# A minibinder for a Marinobacter DUF309 protein

Our target was a DUF309 domain-containing protein from Marinobacter, and the sequence here may cover just one domain of it. The site lay toward its N-terminus, on a mostly helical surface that mixed leucine, methionine and phenylalanine with polar and charged side chains.

The target sequence: MEFLCPNHKRMFADLPLDNQQDLWLSWMEHSRSHSQQQDWDNVIALAGSAFDLACLARTRHPETMHVELTLSAIIAYRSLQMRDRAGHARQMVLRALDNLQSQTARHTGLNGYCNTDECIEVLLDASRQPGFFADYLNWPSFPFSQHRVRPARVIH

The starting binder, 80 residues long: MERIIIYNAKYAKREFKDDEKLKRFLTSEHSLRLIDIFVDEYRDSDSPAARFAKRLQELRKRGASGEEYARAVEEFLKEL

Predicted structure:
């Protein structure tokens, strides 16, 4: 499942990387606001769009935005689970893994950023997700319950 | 964010010569989301992009024609 329509995928692909990162952050911060209101449909739309944007950006810049991709994938798949859309949540995780495992992907464990292997580990281990968000987005709270730890049922 | 609003307008003008198709793009989900977020984040700005975004919100409220949307895009891009 994809969230960006073809016209907006083309438009956003032409943006400079810093504008793509700014847009990603804007969508994620608005998704946080919706999560606080338990408005999961808007969280899915915003975080899903942010994930698609990160995928677009990595087409030209495969050495970056792996953390952003992972963060938006987590919000999107967990919100799909909140809406009992388990099949779509599984598809979201598989899309994220496929991107992070691509042969063109580069590890960027420089300057305090984790590498793609660490992103894969966080994506598959829900207990690590709140700390990951605290490290990279400084969110005051993680919007999902920890005793709902069943995110890594995805088998490749 | 201002550059993204400019790109949205330039893409609309370049890709859609039919005014109703141009309106359909500018009123599509992601275009509306861009505009609404931009107006919310930059409500005190007087930039050409801020005025354009507010104008698009007004056109949406009125159910304006594709011709009015096309004019709004053209006038915005001329200010740049």
């Amino acid at each position: 499942m994809e969230f960006l329509c073809p016209n907006h995928k083309r438009m956003f692909a032409d943006l400079p990387l810093d504008n793509q990162q700014d847009l990603w952050l804007s969508w994620m911060e608005h998704s946080r606001s919706h999560s606080q209101q338990q408005d999961w449909d808007n969280v899915i739309a915003l975080a899903g769009s942010a994930f698609d944007l990160a995928c677009l950006a990595r087409t030209r810049h495969p050495e970056t935005m792996h953390v952003e991709l992972t963060l938006s994938a987590i919000i999107a798949y967990r919100s799909l689970q909140m809406r009992d859309r388990a099949g779509h949540a599984r598809q979201m995780v598989l899309r994220a893994l496929d991107n992070l495992q691509s042969q063109t992907a580069r590890h960027t464990g420089l300057n305090g950023y984790c590498n793609t292997d660490e992103c894969i580990e966080v994506l598959l281990d829900a207990s690590r997700q709140p700390g990951f968000f605290a490290d990279y987005l400084n969110w005051p709270s993680f919007p999902f319950s920890q005793h709902r730890v069943r995110p890594a049922r995805v088998i490749h | 964010m201002e550059r993204i609003i400019i790109y949205n307008a330039k893409y609309a003008k370049r890709e859609f010569k039919d005014d109703e198709k141009l309106k359909r793009f500018l009123t599509s989900e992601h275009s509306l989301r861009l505009i609404d977020i931009f107006v919310d984040e930059y409500r005190d700005s007087d930039s050409p992009a801020a005025r354009f975004a507010k104008r698009l919100q007004e056109l949406r409220k009125r159910g304006a024609s594709g011709e009015e949307y096309a004019r709004a895009v053209e006038e915005f891009l001329k200010e740049l």

All the structures and changes in binding described here were predicted by computation, and none was measured. A script chose the edits, and each variant was made from and compared with the best design so far, which I will call the reference.

## The second and third helices

The first variant changed F to L at position 16 and R to G at position 33. The binder's F16, in a loop, had grazed target N7, while its R33, in the third helix, had rested against target L46. This form was predicted to grip the target far less tightly, and it had no reliable bound pose. Glycine removes the side chain and tends to loosen a helix, which may have mattered, but the two edits could not be separated.

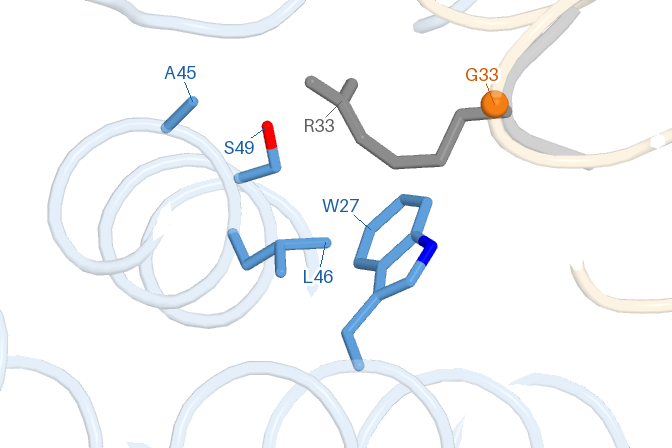
R to G at position 33, overlaid on the earlier pose, with the old side chain in gray, the new residue in orange and target W27, A45, L46 and S49 in blue. Only one of the repeated predictions is pictured each time, with dashes for its possible hydrogen bonds; only those that persist from model to model count as bonds in the text.

Next came F to A at position 25 and D to A at position 40. The binder's F25, in the second helix, had lain against target N7 and H8, and its D40 had only brushed target H30. The reference remained the better predicted binder by a wide margin. The variant could not be placed with confidence, and the lost ring was the likelier suspect, since alanine covers much less surface.

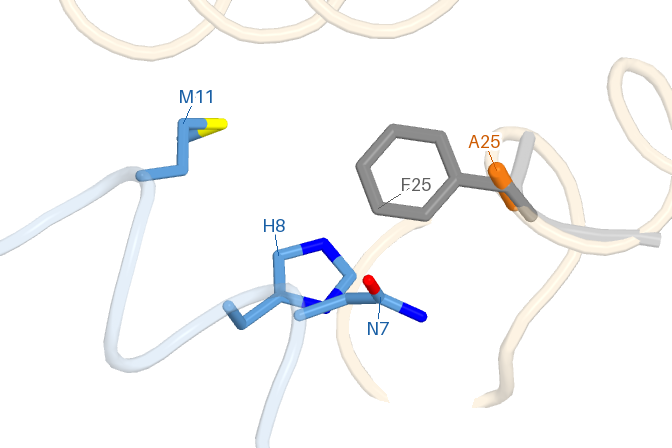
F to A at position 25, overlaid on the earlier pose, near target N7, H8 and M11.

Another pair changed I to N at position 37 and D to S at position 40. Both old residues had faced target H30, the isoleucine more closely. By the prediction, these edits left the binder holding far less tightly, with no clear pose. A polar amide may have been a poor substitute for hydrocarbon against the histidine ring, though the serine could have contributed.

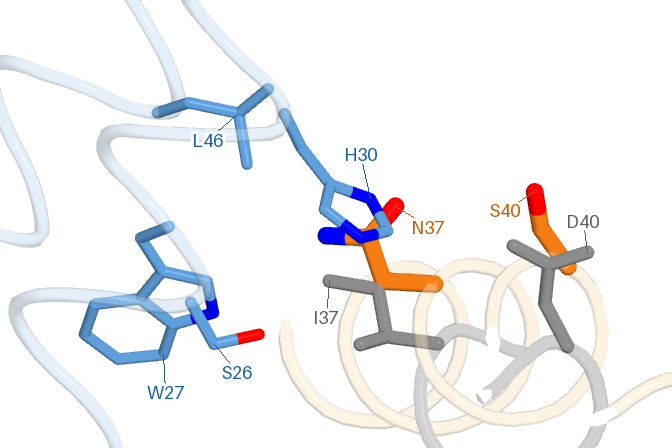
I to N at position 37 and D to S at position 40, with target S26, W27, H30 and L46.

Then I to V at position 37 was tried alone, shortening that same neighbor of target H30 by one carbon. Set against the reference, its computed binding was far inferior, and no dependable pose emerged. Valine is still hydrophobic and branched, so the position apparently depended on isoleucine's reach as well.

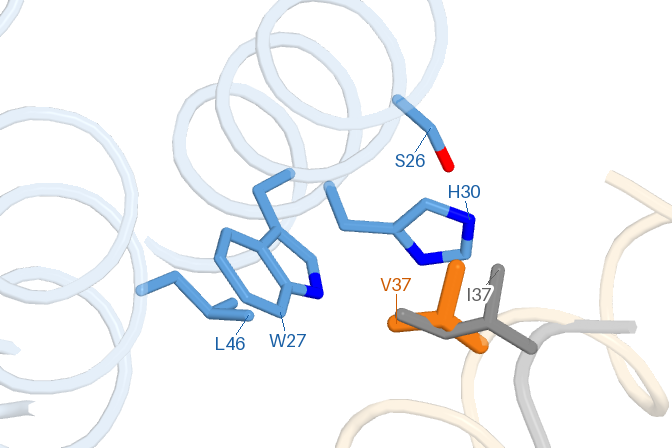
I to V at position 37, with target S26, W27, H30 and L46.

## The first helix and the contacts around target H8

The next variant changed Y to F at position 7 and K to R at position 54. The binder's Y7, in the first helix, had leaned on target L15 and P16; its K54, in the fourth, had made no lasting contact. This variant was predicted to bind far worse and had no trustworthy pose. Perhaps the ring needed its polar hydroxyl, but the contacts did not show why, and an effect of the arginine could not be excluded.

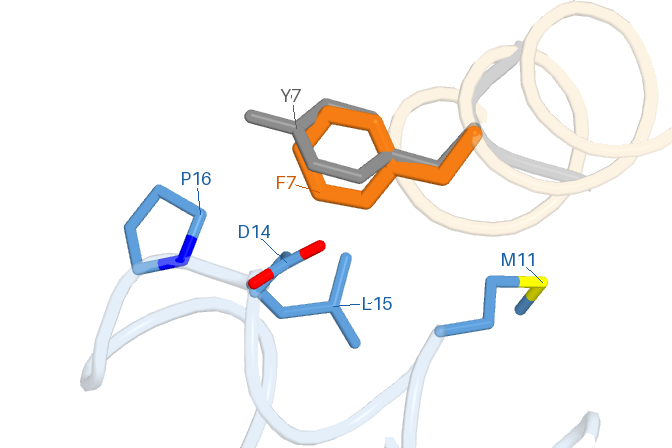
Y to F at position 7, overlaid on the earlier pose, near target M11, D14, L15 and P16.

Y to S at position 7 came with S to E at position 31. These replaced the ring beside target L15 and P16 and a third-helix serine that had hydrogen-bonded to target H8. With these edits, the binder was expected to bind far less readily. Its placement was uncertain, but it may have lost packing at one spot while crowding a larger, charged group into the other.

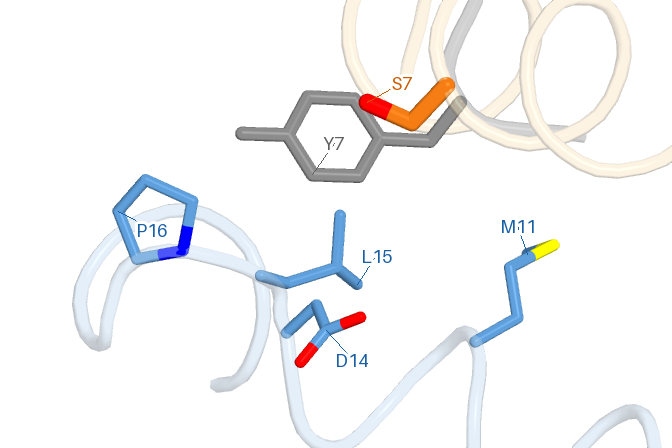
Y to S at position 7, overlaid on the earlier pose, near target M11, D14, L15 and P16.

Then came I to M at position 4 and D to Q at position 40. The binder's I4 had nestled against target L15 and L23, and its D40 had grazed target H30. This form was predicted to grip less tightly, a plain loss though smaller than the earlier ones. No reliable pose emerged. Flexible methionine may have fitted the leucines less well than branched isoleucine, although neither edit was tested alone.

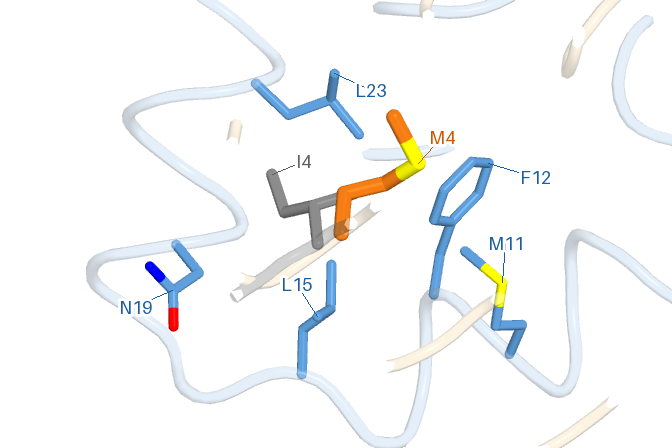
I to M at position 4, overlaid on the earlier pose, among target M11, F12, L15, N19 and L23.

S to T at position 31 kept the hydroxyl that had bonded to target H8 and added a methyl group. The reference was computed to be much the better binder, and the variant found no convincing position. I would infer that there was little room here, so a hydroxyl on a bulkier side chain was not enough.

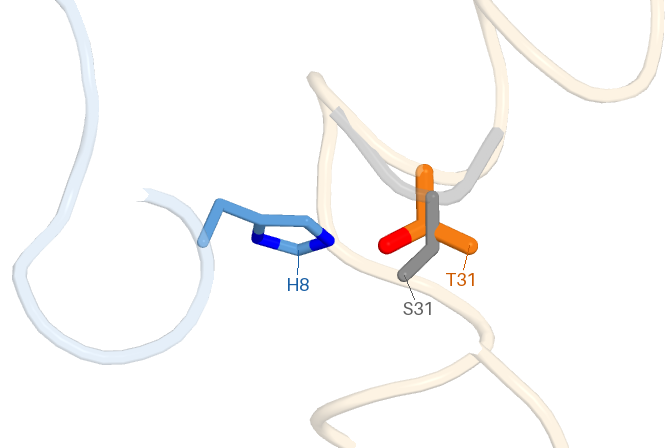
S to T at position 31, overlaid on the earlier pose, beside target H8.

F to N at position 25 was paired with E to Q at position 41. The binder's F25 had covered target N7 and H8, while its E41, in the third helix, had hydrogen-bonded to target S26 and lain against target H30. The pair left the binder holding far less tightly in the prediction, without a settled pose. Losing the ring, the negative charge, or both could have been responsible.

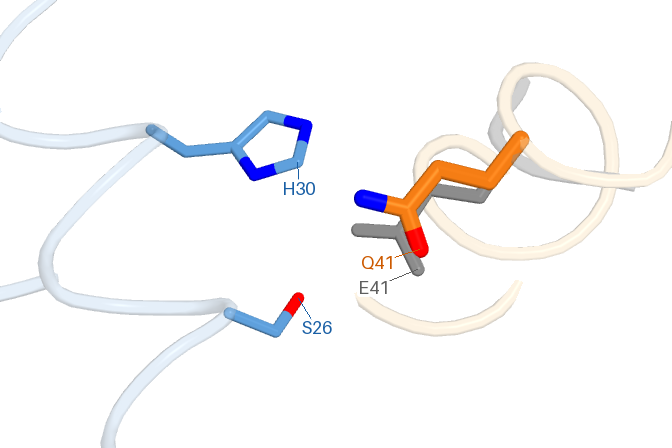
E to Q at position 41, overlaid on the earlier pose, with target S26 and H30.

## Around target M11 and L15

With the starting design still the reference, the next variant changed Y to H at position 7 and Y to F at position 11. The binder's Y7 had touched target L15 and P16. Its Y11, a turn further along, had hydrogen-bonded to target N7 and pressed against target N7, R10 and M11. Compared with the reference, the variant's predicted binding was superior, and both edits were carried forward.

The binder's new H7 hydrogen-bonded to the backbone of target M11 and sat against target M11, D14 and L15. Its F11 kept target R10 and M11 but let go of N7. Elsewhere, binder I4 reached target N19, binder E41 traded packing on target H30 for a hydrogen bond, and binder L34 lost target F12 and L23. A ring able to pack and hydrogen-bond plausibly suited position 7, but the gain belonged to the pair.

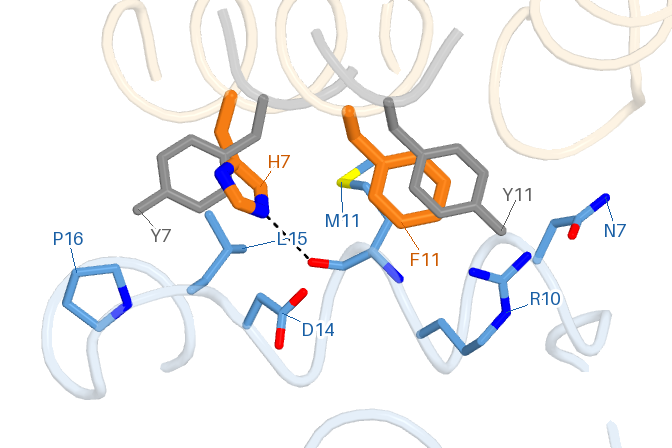
Y to H at position 7 and Y to F at position 11, with target N7, R10, M11, D14, L15 and P16.

On this new reference came I to R at position 4 and E to L at position 41. The isoleucine had contacted target L15, N19 and L23, and the glutamate had hydrogen-bonded to target S26 and H30. The variant was predicted to bind far worse and could not be reliably placed. Either edit could have hurt: one brought a charge to a largely oily patch, and the other removed a hydrogen-bonding group.

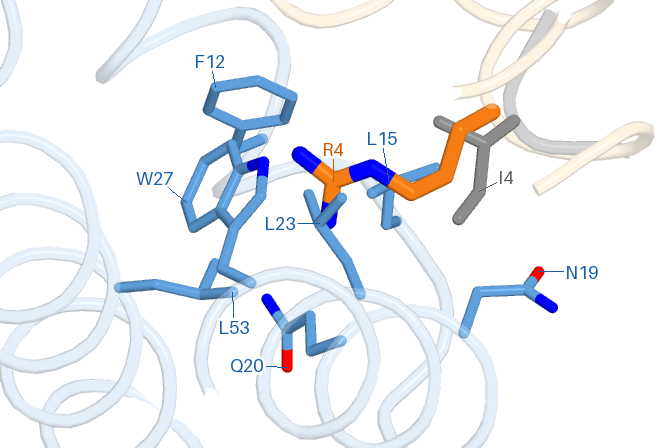
I to R at position 4, overlaid on the earlier pose, among target residues including F12, L15, N19 and L23.

Next were N to F at position 8 and E to A at position 74. The binder's N8 had touched target M11, whereas its E74, in the fifth helix, had no steady partner on the target. So edited, the binder was expected to bind far more readily, and it became the reference.

The binder's F8 still met target M11, and its A74 stayed out of steady contact. Binder H30 gained packing on target C5 and lost its hydrogen bond to target S49, while binder E41 again lay against target H30. Aromatic rings pack well with methionine, which made F8 the likelier cause, although an indirect effect of the alanine remained possible.

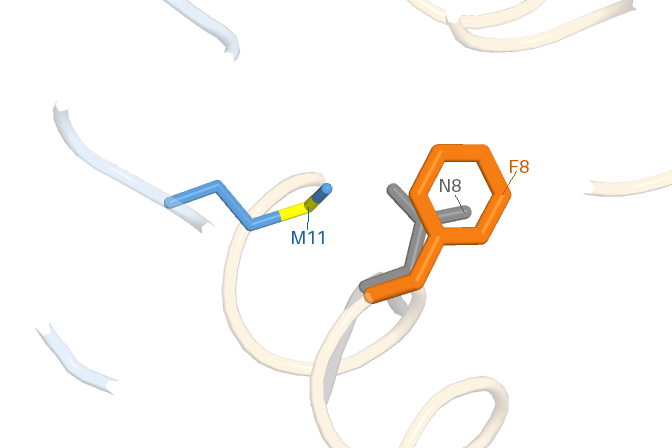
N to F at position 8, beside target M11.

## The contacts at target H30 and R10

E to D at position 41 shortened the acid that had bonded to target S26 and rested on target H30. This form was predicted to grip about as tightly, and the reference kept its glutamate. The aspartate gave up those contacts but hydrogen-bonded to target H30, suggesting that an acid of either length could find a partner here.

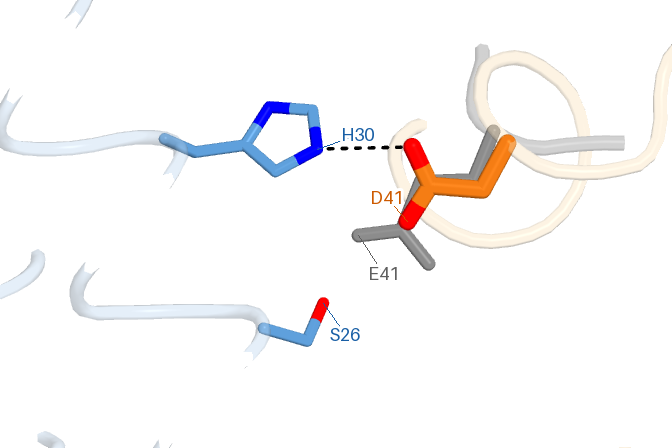
E to D at position 41, with target S26 and H30.

F to Q at position 11 came with D to H at position 40. The binder's F11 had lain across target R10 and M11, and its D40 had only skimmed target H30. The reference stayed far ahead in predicted binding, and the variant had no dependable pose. Both tyrosine and phenylalanine had served at position 11, so losing the ring may have been costly. But every variant that replaced D40 had also lost ground, which left the cause open.

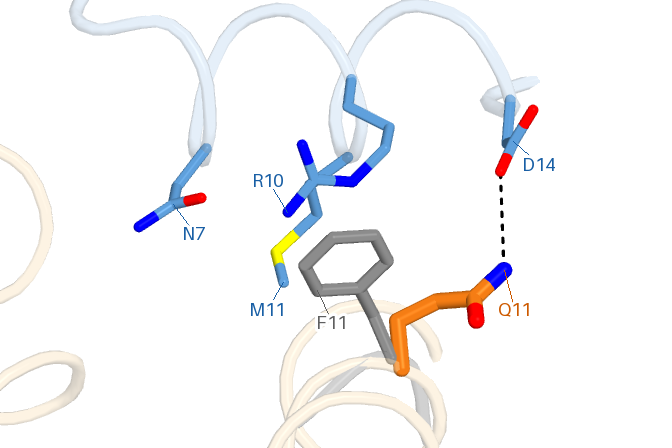
F to Q at position 11, with target N7, R10, M11 and D14.

## The target's N-terminal stretch

F to I at position 25 put a branched aliphatic side chain where the ring had met target N7 and H8. That left the binder holding far less tightly in the computation, and the edit was dropped. The isoleucine kept target N7 but missed H8. Binder S28 gained a hydrogen bond to target H8, and binder H30 lost target C5. Together with the alanine and asparagine variants, this suggested that the position needed a broad ring, beyond mere hydrophobicity.

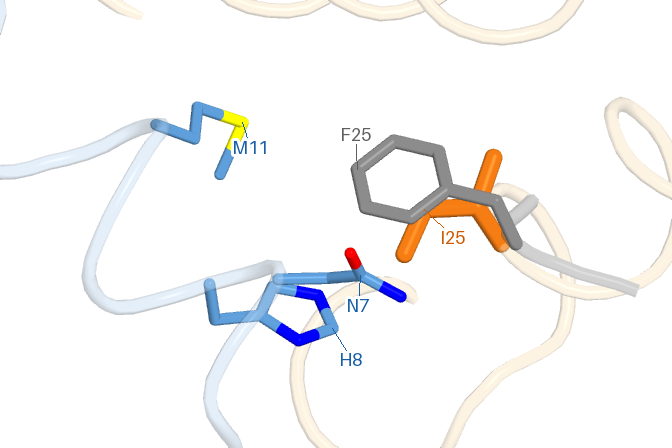
F to I at position 25, with target N7, H8 and M11.

H to N at position 30 replaced a third-helix histidine that had hydrogen-bonded to the backbone of target F3 and touched target L4, C5 and H8. Set against the reference, this variant's modelled binding was superior, and the edit was kept. The asparagine bonded to the backbone of both target F3 and C5 while still resting on target L4 and H8. Its compact amide, able to donate and accept hydrogen bonds, probably matched the exposed backbone of this loop better.

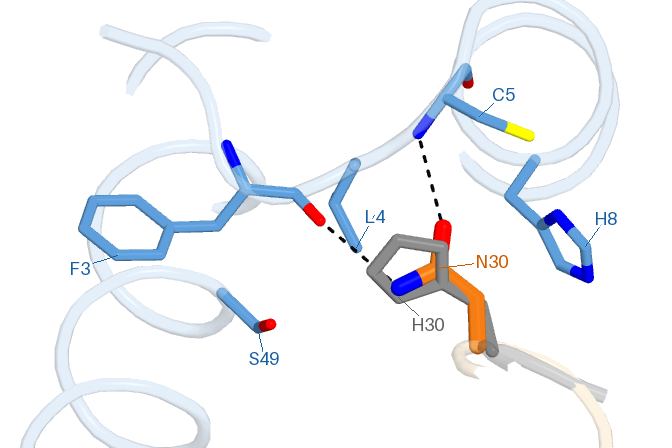
H to N at position 30 of the binder, with target F3, L4, C5, H8 and S49.

## The whole interface

That variant was the best overall, with a confidently modelled interface and far better predicted binding than the start. It carried Y to H at position 7, N to F at position 8, Y to F at position 11, H to N at position 30 and E to A at position 74.

Its sequence: MERIIIHFAKFAKREFKDDEKLKRFLTSENSLRLIDIFVDEYRDSDSPAARFAKRLQELRKRGASGEEYARAVAEFLKEL

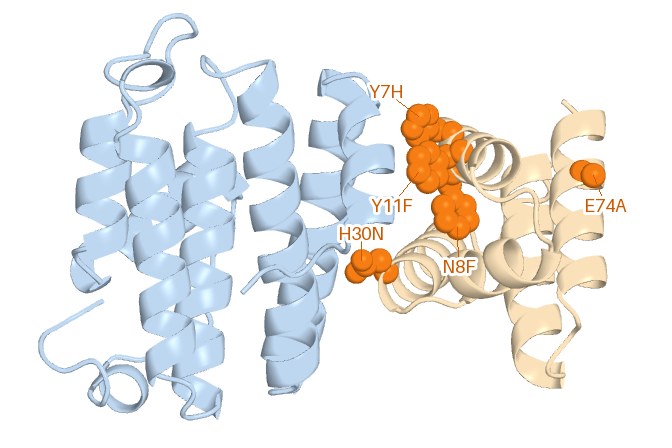
The final complex, with the target in pale blue, the binder in pale orange and the side chains that differ from the start as orange spheres.

So what did this target want from a binder? Along the first helix, the predictions favored isoleucine at position 4 against target L15 and L23, a hydrogen-bonding ring at 7, and phenylalanines at 8 and 11, with those rings gathered around target M11. All of these preferences came from paired edits. Binder R3 and E15 also formed salt bridges with target D18 and R10, respectively, though neither was varied.

Around target H8 and the loop before it, the predictions favored an aromatic ring at binder position 25, an amide at 30 to meet the backbone, and a small serine at 31. Toward target S26 and H30, they favored isoleucine at binder position 37 and an acid of either length at 41.

They argued most clearly against three seemingly mild edits, each very costly alone: F to I at position 25, S to T at position 31 and I to V at position 37. More tentatively, they disfavored a charge at position 4, glycine at 33 and replacing the aspartate at 40.